Side chain by side chain: a nanobody against the tautomerase PptA

The target is PptA, a small tautomerase from Gammaproteobacteria. The site is a patch of helix and neighboring loops, where aromatic rings and prolines sit among polar and acidic side chains.

The target sequence is: MPHISIKHFPAELTQQERKDLSDVISSSIQSALQCSEDVISISMEEVAPESWTADVYQPEIAAKRQYLIKQPNY

The starting nanobody (VHH) is: EVQLVESGGGLVQPGRSLTLSCAASGFTVSTNWMGWYRQAPGKQRELVAAIFGGSTSYADSVKGRFTISRDNAKNSIYLQMNSLRPEDTALYYCAAFVPAEPPTFYWGQGTQVTVSS

Here is the predicted structure of the unmutated complex.
């Protein structure tokens, strides 16, 4: 039952670019967690830069540093 | 200390052009998200143009008329505004997201653009 939540600054991706990204992420998760593609969900949501610190950094990065598997340089 | 200093605003006639400048200090413009916002009286502040890495984006209302650009040597961004209309009248702000500890969003003081005959 993996759920991957992607939050990012506004950027336009084509339908093909979204599919390509979804395929790569799903495949990696299947290998790592040995789960079916059918139980994987991926969401992709834009966050305004002026809201990043309050909406993403504080609640998901700073507050959860012990759970990060990849650290940002900030 | 991070600072953003806008300049280039003024009064212009409809159909004319204007270039806004934003000089940045305390961080490097080349890798940071930067944008131009505007706020007309009684309206919400809206993003007009942004530059991040090699990508630019624009609000629908200004596409084809406005161009954001970056000069890394001068640590500055610009907004070239062509074919100005009365509805472009607003206070224009430069803004930047600076990934420090904590990551912080900065605003400039604003420069007024007035488009009127």
């Amino acid at each position: 039952m993996p759920h991957i939540s992607i939050k990012h600054f506004p950027a336009e991706l084509t339908q093909q670019e979204r599919k390509d990204l979804s395929d790569v992420i799903s495949s990696s998760i299947q290998s790592a967690l040995q789960c079916s593609e059918d139980v994987i969900s991926i969401s992709m949501e834009e966050v305004a830069p002026e809201s990043w610190t309050a909406d993403v950094y504080q609640p998901e990065i700073a507050a959860k540093r012990q759970y990060l598997i990849k650290q940002p340089n900030y | 200390e991070v600072q953003l200093v806008e300049s280039g605003g003024g009064l212009v006639q409809p159909g004319r052009s204007l270039t806004l400048s934003c000089a940045a200090s305390g961080f490097t413009v080349s890798t940071n998200w930067m944008g131009w916002y505007r706020q007309a009286p009684g309206k919400q502040r809206e993003l007009v143009a942004a530059i991040f890495g090699g990508s630019t984006s624009y609000a629908d209302s200004v596409k084809g008329r406005f161009t954001i650009s970056r000069d890394n040597a001068k640590n500055s961004i610009y907004l070239q505004m062509n074919s100005l209309r009365p509805e472009d009248t607003a206070l224009y702000y430069c803004a930047a997201f600076v990934p420090a500890e904590p990551p912080t969003f900065y605003w400039g003081q604003g420069t007024q653009v007035t488009v009127s005959s």

Nothing here is measured in a lab: both the structures and the effect of each substitution are computed predictions. Residues are numbered sequentially along each chain, not by an antibody scheme.

At the start, the binder's Trp33, Phe52 and Phe97 gather around target Phe9, while its Tyr37 and Phe105 meet target Glu50. Its third binding loop, CDR3, also lies against target Thr53, Tyr57 and Tyr74. Each round alters the running best and is compared with it.

Round 1 tries Pro103Gly in CDR3, which is expected to hurt badly. The proline rests against target Thr53, Tyr57 and Tyr74, and its backbone hydrogen bonds to Thr53. With glycine, the binder cannot be placed reliably. Losing the ring probably costs both contact surface and loop stiffness.

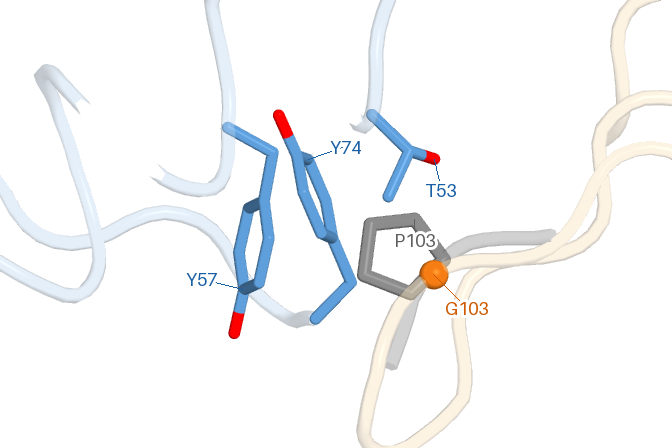
Pro103Gly near target Thr53, Tyr57 and Tyr74, with the old side chain in gray, the new in orange and the target's residues in blue. Each close-up shows one of several predicted models, with close polar atoms joined by dashes; a bond that most other predictions lack is treated as absent in the text.

Round 2 makes Pro103Val, and the variant is expected to be a much weaker binder. Again no trustworthy complex emerges. Valine is nonpolar and close to proline in size, which suggests that greasy bulk alone cannot replace the ring.

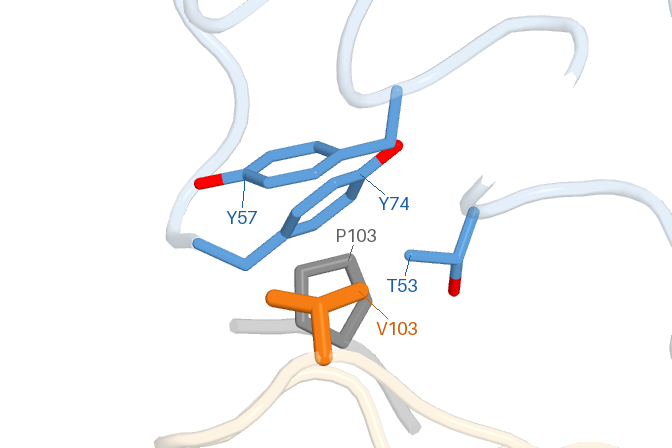
Pro103Val beside target Thr53, Tyr57 and Tyr74.

In round 3, Trp33Leu in CDR1 is computed to be highly unfavorable. The tryptophan spans target Phe9 and Pro49, whereas leucine leaves the binding arrangement uncertain. A small, branched side chain may be unable to cover both rings as a broad, flat one does.

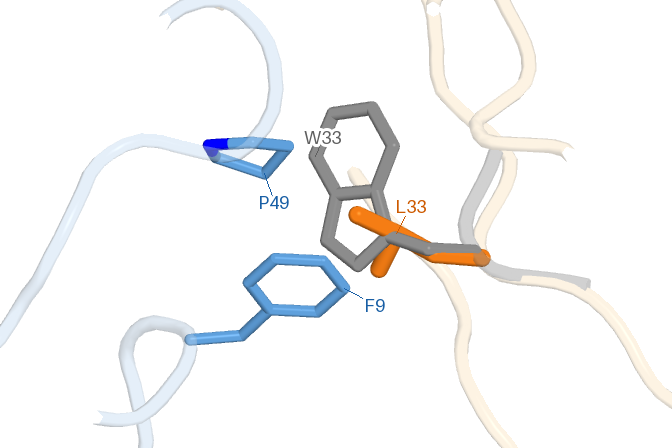
Trp33Leu with target Phe9 and Pro49.

Round 4 brings Pro99Phe to CDR3, which is expected to help and joins the running best. Both residues touch target Tyr74, but phenylalanine plausibly offers it more surface. Elsewhere, binder Phe52 leaves target Phe9, binder Phe97 leaves target Pro49, and binder Asp60 approaches the like charge of target Glu12, so the effect may not be purely local.

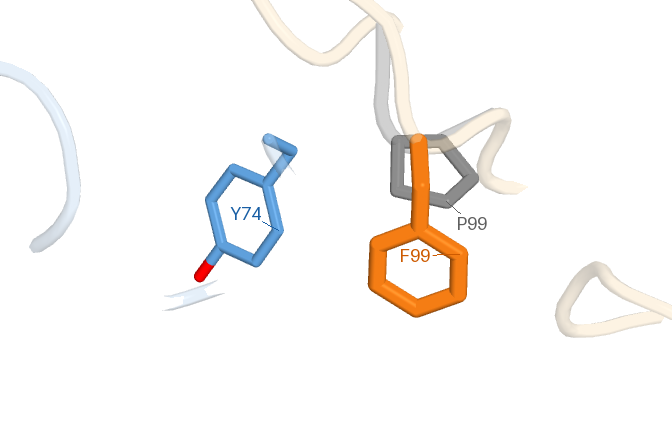
Pro99Phe next to target Tyr74.

Round 5 tests Ser57Tyr in CDR2. This variant is expected to be a stronger binder and becomes the running best. Serine has no lasting contact, while tyrosine lies along target Pro10, Ala11 and Glu12. The added packing is the likely benefit, and binder Asp60 also no longer sits close to Glu12.

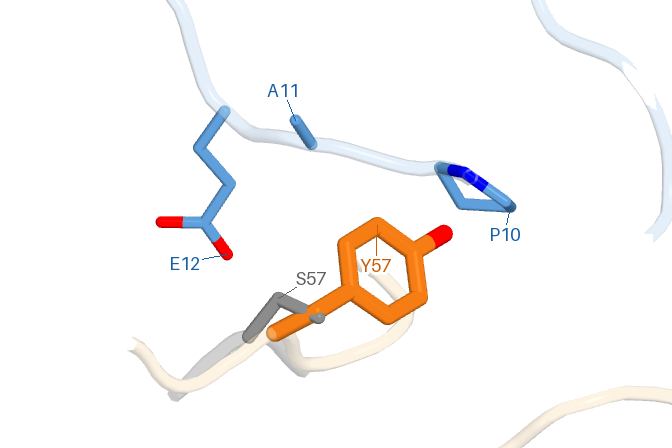
Ser57Tyr alongside target Pro10, Ala11 and Glu12.

Phe99Arg, in round 6, is computed to be about neutral, so Phe99 stays. Arginine keeps the contact with target Tyr74 and hydrogen bonds to the backbone of target Asn73. Binder Glu101 gains a hydrogen bond to target Tyr57, and binder Pro102 settles against that ring. These gains may merely offset the cost of taking a flexible, charged group out of water.

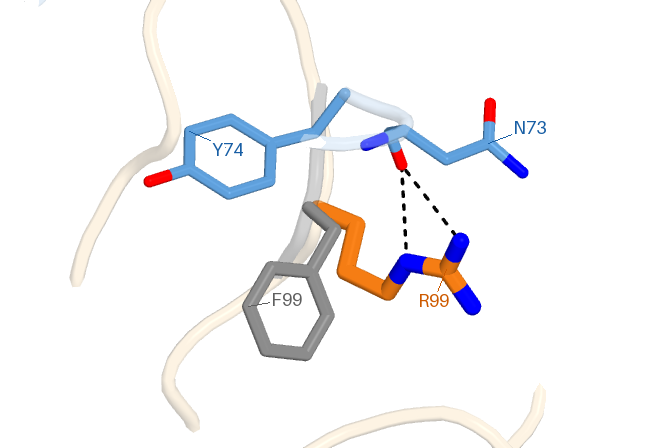
Phe99Arg with target Asn73 and Tyr74.

Round 7 combines Tyr57Phe in CDR2 with Ala100Ser and Glu101Leu in CDR3. The set is computed to be favorable, and all three carry forward. Phe57 covers the same target loop without the hydroxyl, and Ser100 only grazes target Tyr74, as alanine does. Glu101, which by now just brushes target Tyr57 and Arg65, gives way to a leucine that rests on Tyr74. That contact is a plausible contributor, but no single substitution can take the credit.

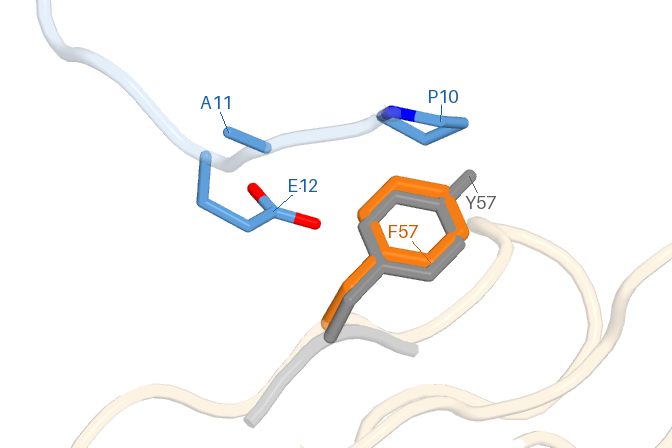
Tyr57Phe beside target Pro10, Ala11 and Glu12.

Round 8 makes Phe97Trp in CDR3, which is expected to hurt severely. Tryptophan retains phenylalanine's contacts with target Phe9 and Trp52 and even reaches Tyr74, so the contacts do not explain the drop. Perhaps the larger ring fits only with strain.

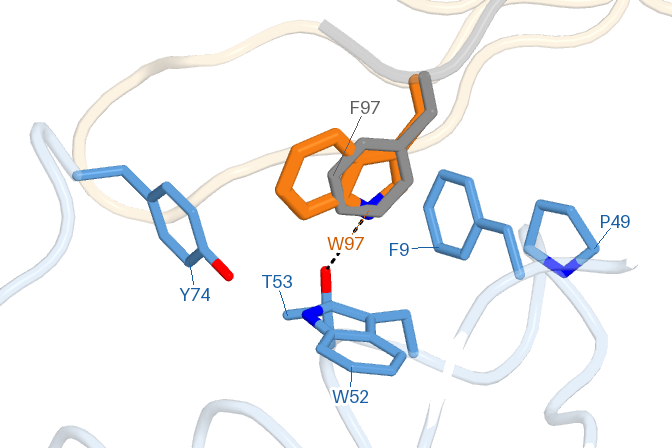
Phe97Trp among target Phe9, Pro49, Trp52, Thr53 and Tyr74.

With Pro102Arg in CDR3, the round 9 variant is expected to be a weaker binder. Proline leans on target Tyr57, while arginine finds no stable partner. Binder Phe99 picks up target Phe9, apparently too little to make up for the lost pairing of proline and aromatic ring.

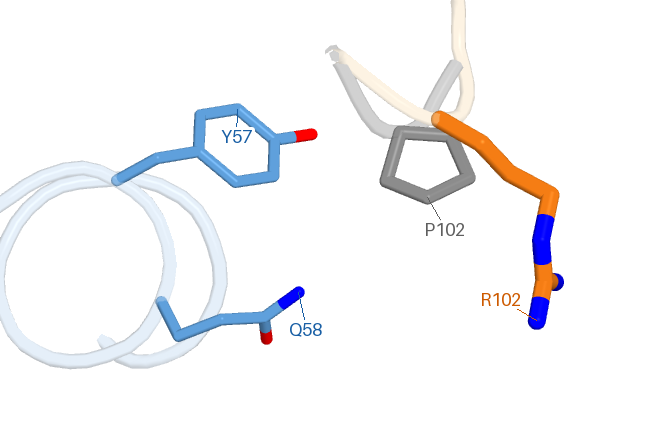
Pro102Arg near target Tyr57 and Gln58.

Round 10 tries Trp33Phe, computed to be unfavorable. Phenylalanine still touches target Phe9 and Pro49, and binder Phe99 again reaches Phe9. Taken with the heavier loss for leucine, this suggests that an aromatic face does part of the job and tryptophan's larger one does it better.

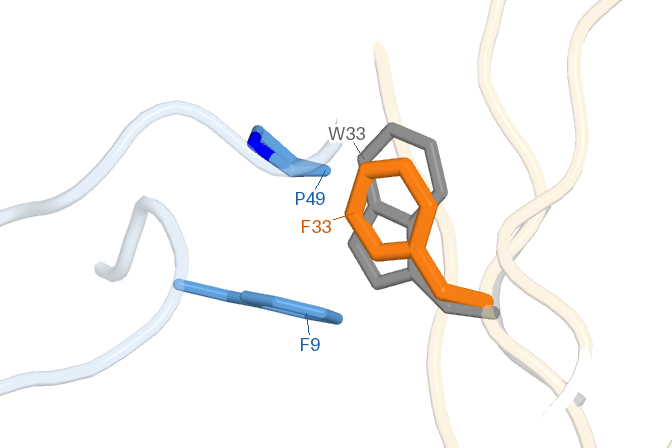
Trp33Phe with target Phe9 and Pro49.

In round 11, Leu101Arg is expected to help, and it enters the running best. Arginine preserves leucine's packing against target Tyr74 and adds a hydrogen bond to the backbone of target Asn73. Its long stem and polar tip seem suited to doing both. The same kind of bond from position 99 brings no net gain, so its value probably depends on where the arginine sits and what it replaces.

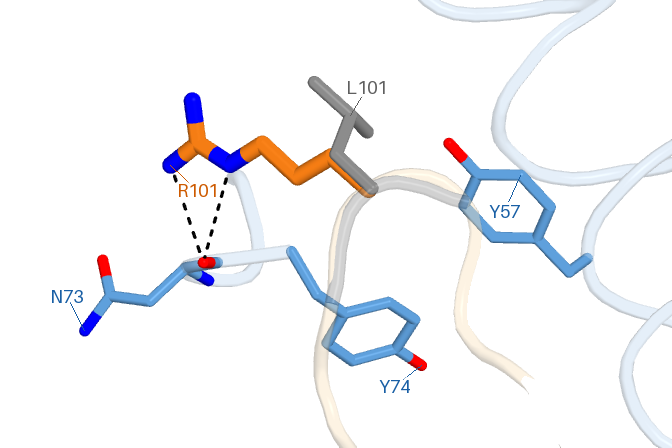
Leu101Arg beside target Tyr57, Asn73 and Tyr74.

Round 12 applies Phe57Ser, Phe99Tyr and Pro103Asp together, and the result is expected to be a far weaker binder. The outgoing residues cover the target's Pro10 to Glu12 loop and both tyrosines of the site. Their replacements yield no dependable placement, so the blame cannot be divided from this round alone.

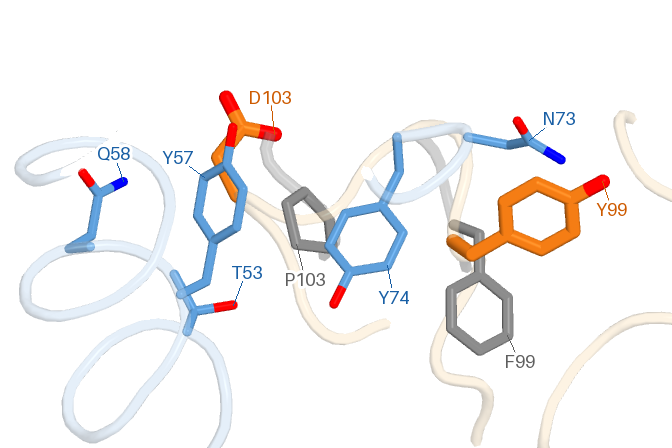
Pro103Asp and Phe99Tyr with target Thr53, Tyr57, Gln58, Asn73 and Tyr74.

Round 13 takes Pro103Asp alone, and it is computed to be strongly unfavorable. Aspartate hydrogen bonds to target Gln58 but gives up proline's contacts, while binder Pro102 takes over the backbone bond to target Thr53 and touches Tyr74. Binder Arg101 stops packing against Tyr74, and binder Phe57 and Tyr58 lose hold of target Glu12. A charge here appears to shift the wider interface, and could by itself account for the previous round.

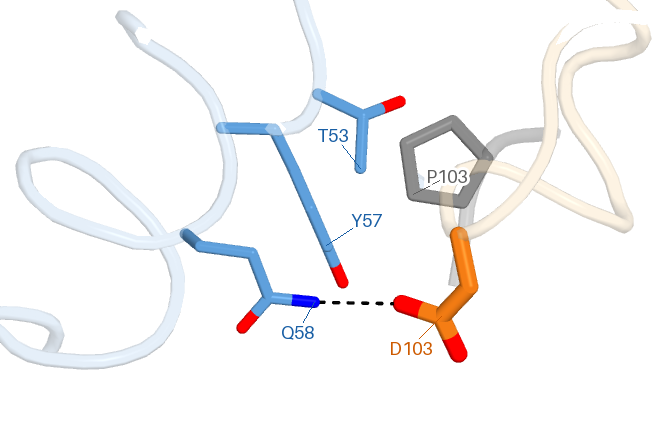
Pro103Asp near target Thr53, Tyr57 and Gln58, with the old binder laid onto the new pose.

Pro103Met follows in round 14 and is expected to hurt greatly. Where proline fits against target Tyr57 and Tyr74, methionine gives no credible bound structure. Methionine often pairs well with aromatic rings, so the likelier need is proline's compact shape and constrained backbone.

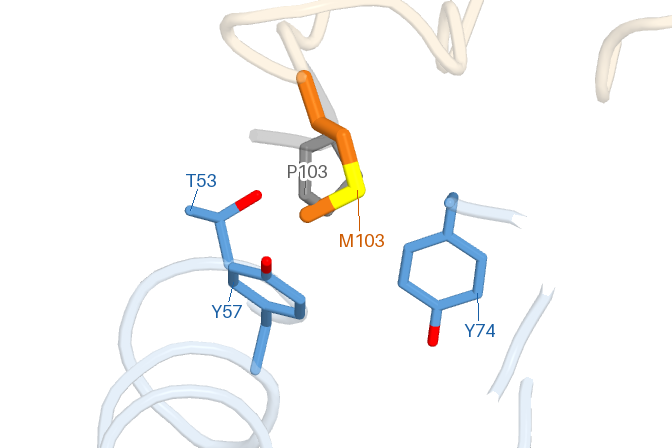
Pro103Met beside target Thr53, Tyr57 and Tyr74.

Round 15 tests Pro102Thr, which is computed to be unfavorable. Threonine drops the contact with target Tyr57, and binder Arg101 slips off target Tyr74, although binder Phe99 gains target Phe9. This proline may help position its neighbor as well as making its own contact.

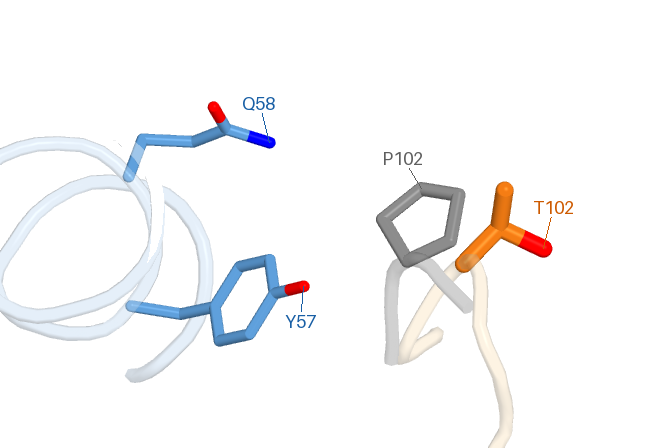
Pro102Thr with target Tyr57 and Gln58.

Round 16 groups Phe57Met, Arg101Asn and Pro103Ser, giving what is expected to be a much weaker binder. Met57 reaches target Pro10 and Glu12 but misses Ala11, Asn101 holds nothing steadily, and Ser103 keeps only target Tyr74. Binder Pro102 also leaves target Tyr57, while binder Phe99 gains target Phe9. Earlier rounds make the loss of Pro103 the main suspect, though all three may contribute.

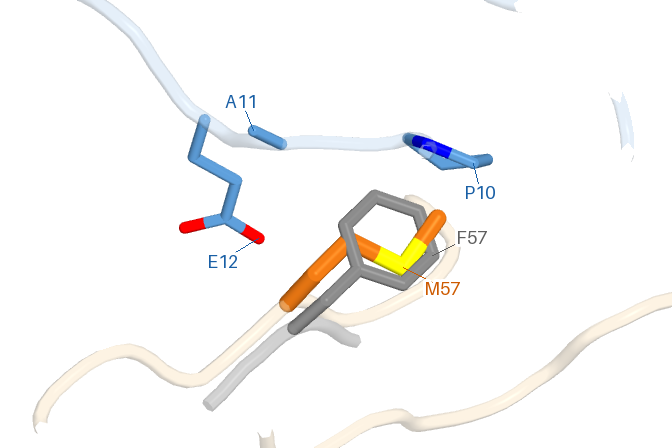
Phe57Met alongside target Pro10, Ala11 and Glu12.

In round 17, Pro102Phe is expected to hurt. Phenylalanine could in principle stack on target Tyr57, yet it makes no persistent contact, and binder Arg101 again loses its packing on target Tyr74. Charged, small polar and aromatic replacements all fall short, which points to proline's geometry.

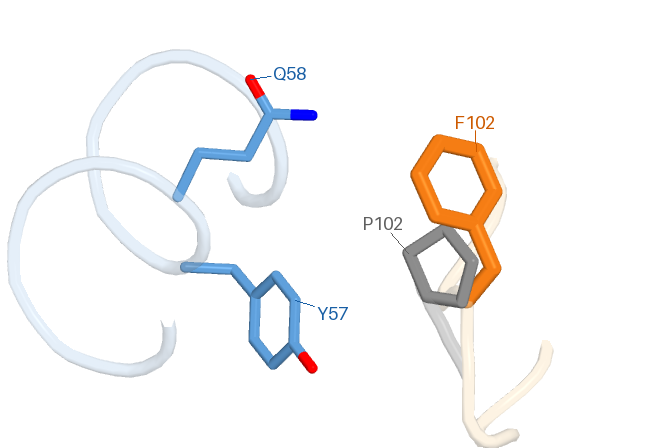
Pro102Phe near target Tyr57 and Gln58.

Round 18 changes CDR3 with Phe99Leu, Arg101Tyr and Phe105Arg, a combination computed to be very unfavorable. Beforehand, the first two positions engage target Tyr74, and Phe105 lies on target Pro49 and Glu50. Afterward, the binder has no convincing position. An arginine near Glu50 looks attractive on paper, but its own effect cannot be separated here.

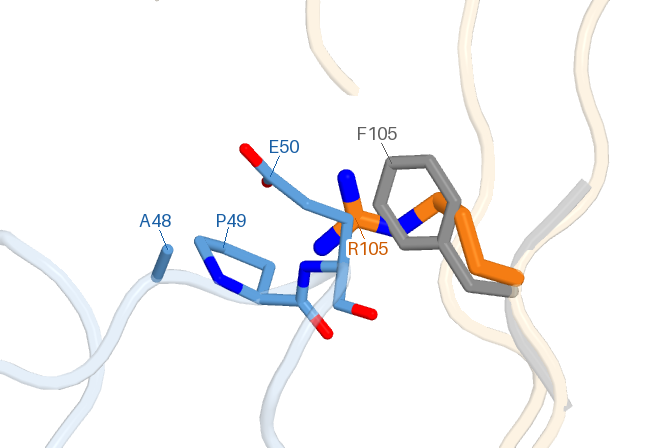
Phe105Arg by target Ala48, Pro49 and Glu50, with the variant laid onto the earlier design's pose.

Round 19 makes Phe57Arg, and the variant is expected to be a weaker binder. Arginine keeps target Pro10 and forms a salt bridge with target Glu46, but abandons Ala11 and Glu12. Binder Phe97 regains target Pro49, while binder Leu47, Tyr58 and Trp107 lose their respective contacts with target Pro10, Glu12 and Glu50. The salt bridge seems not to repay those losses.

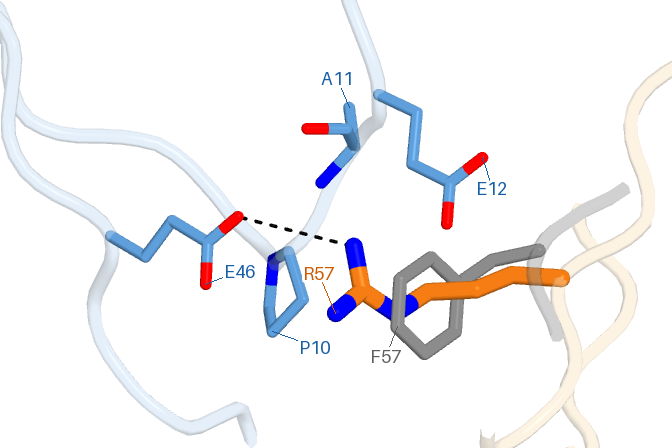
Phe57Arg with target Pro10, Ala11, Glu12 and Glu46.

The best of the series is the round 11 design, which is expected to be a far stronger binder than the start and has a confidently predicted interface. It differs from the start by Ser57Phe, Pro99Phe, Ala100Ser and Glu101Arg.

Its sequence is: EVQLVESGGGLVQPGRSLTLSCAASGFTVSTNWMGWYRQAPGKQRELVAAIFGGSTFYADSVKGRFTISRDNAKNSIYLQMNSLRPEDTALYYCAAFVFSRPPTFYWGQGTQVTVSS

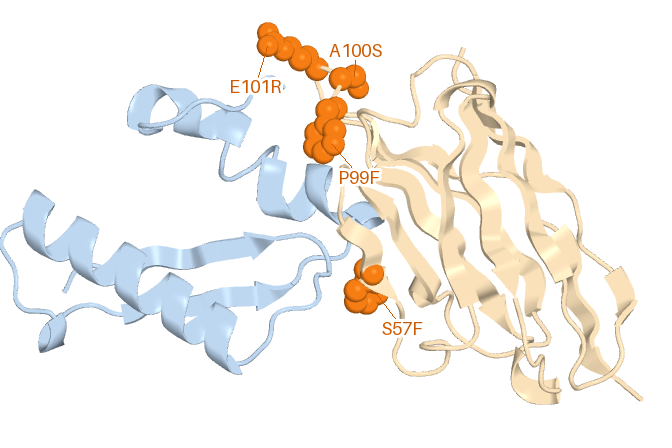
The whole final complex, with the target in pale blue, the binder in pale orange and the side chains that differ from the start as orange spheres.

What the predictions favor against PptA is mostly ring against ring. The binder's Pro103 is the clearest case, meeting target Tyr57 and Tyr74 while its backbone bonds to Thr53, and Pro102 supports it on Tyr57. Around target Phe9, size appears to matter in both directions: tryptophan is preferred at binder position 33, but phenylalanine at 97.

The target's Pro10 to Glu12 loop favors an aromatic side chain at binder position 57. Target Tyr74 is well served by phenylalanine at binder position 99, where arginine does about as well, and by an arginine at 101 that also bonds to the target backbone. Binder Tyr37, Phe105 and Trp107 surround target Glu50, and binder Lys63 forms a salt bridge with target Glu12, though none of these is tested alone.

The predictions argue against replacing the binder's Pro102 or Pro103, shrinking Trp33, enlarging Phe97, or giving up broad packing for a new hydrogen bond or salt bridge.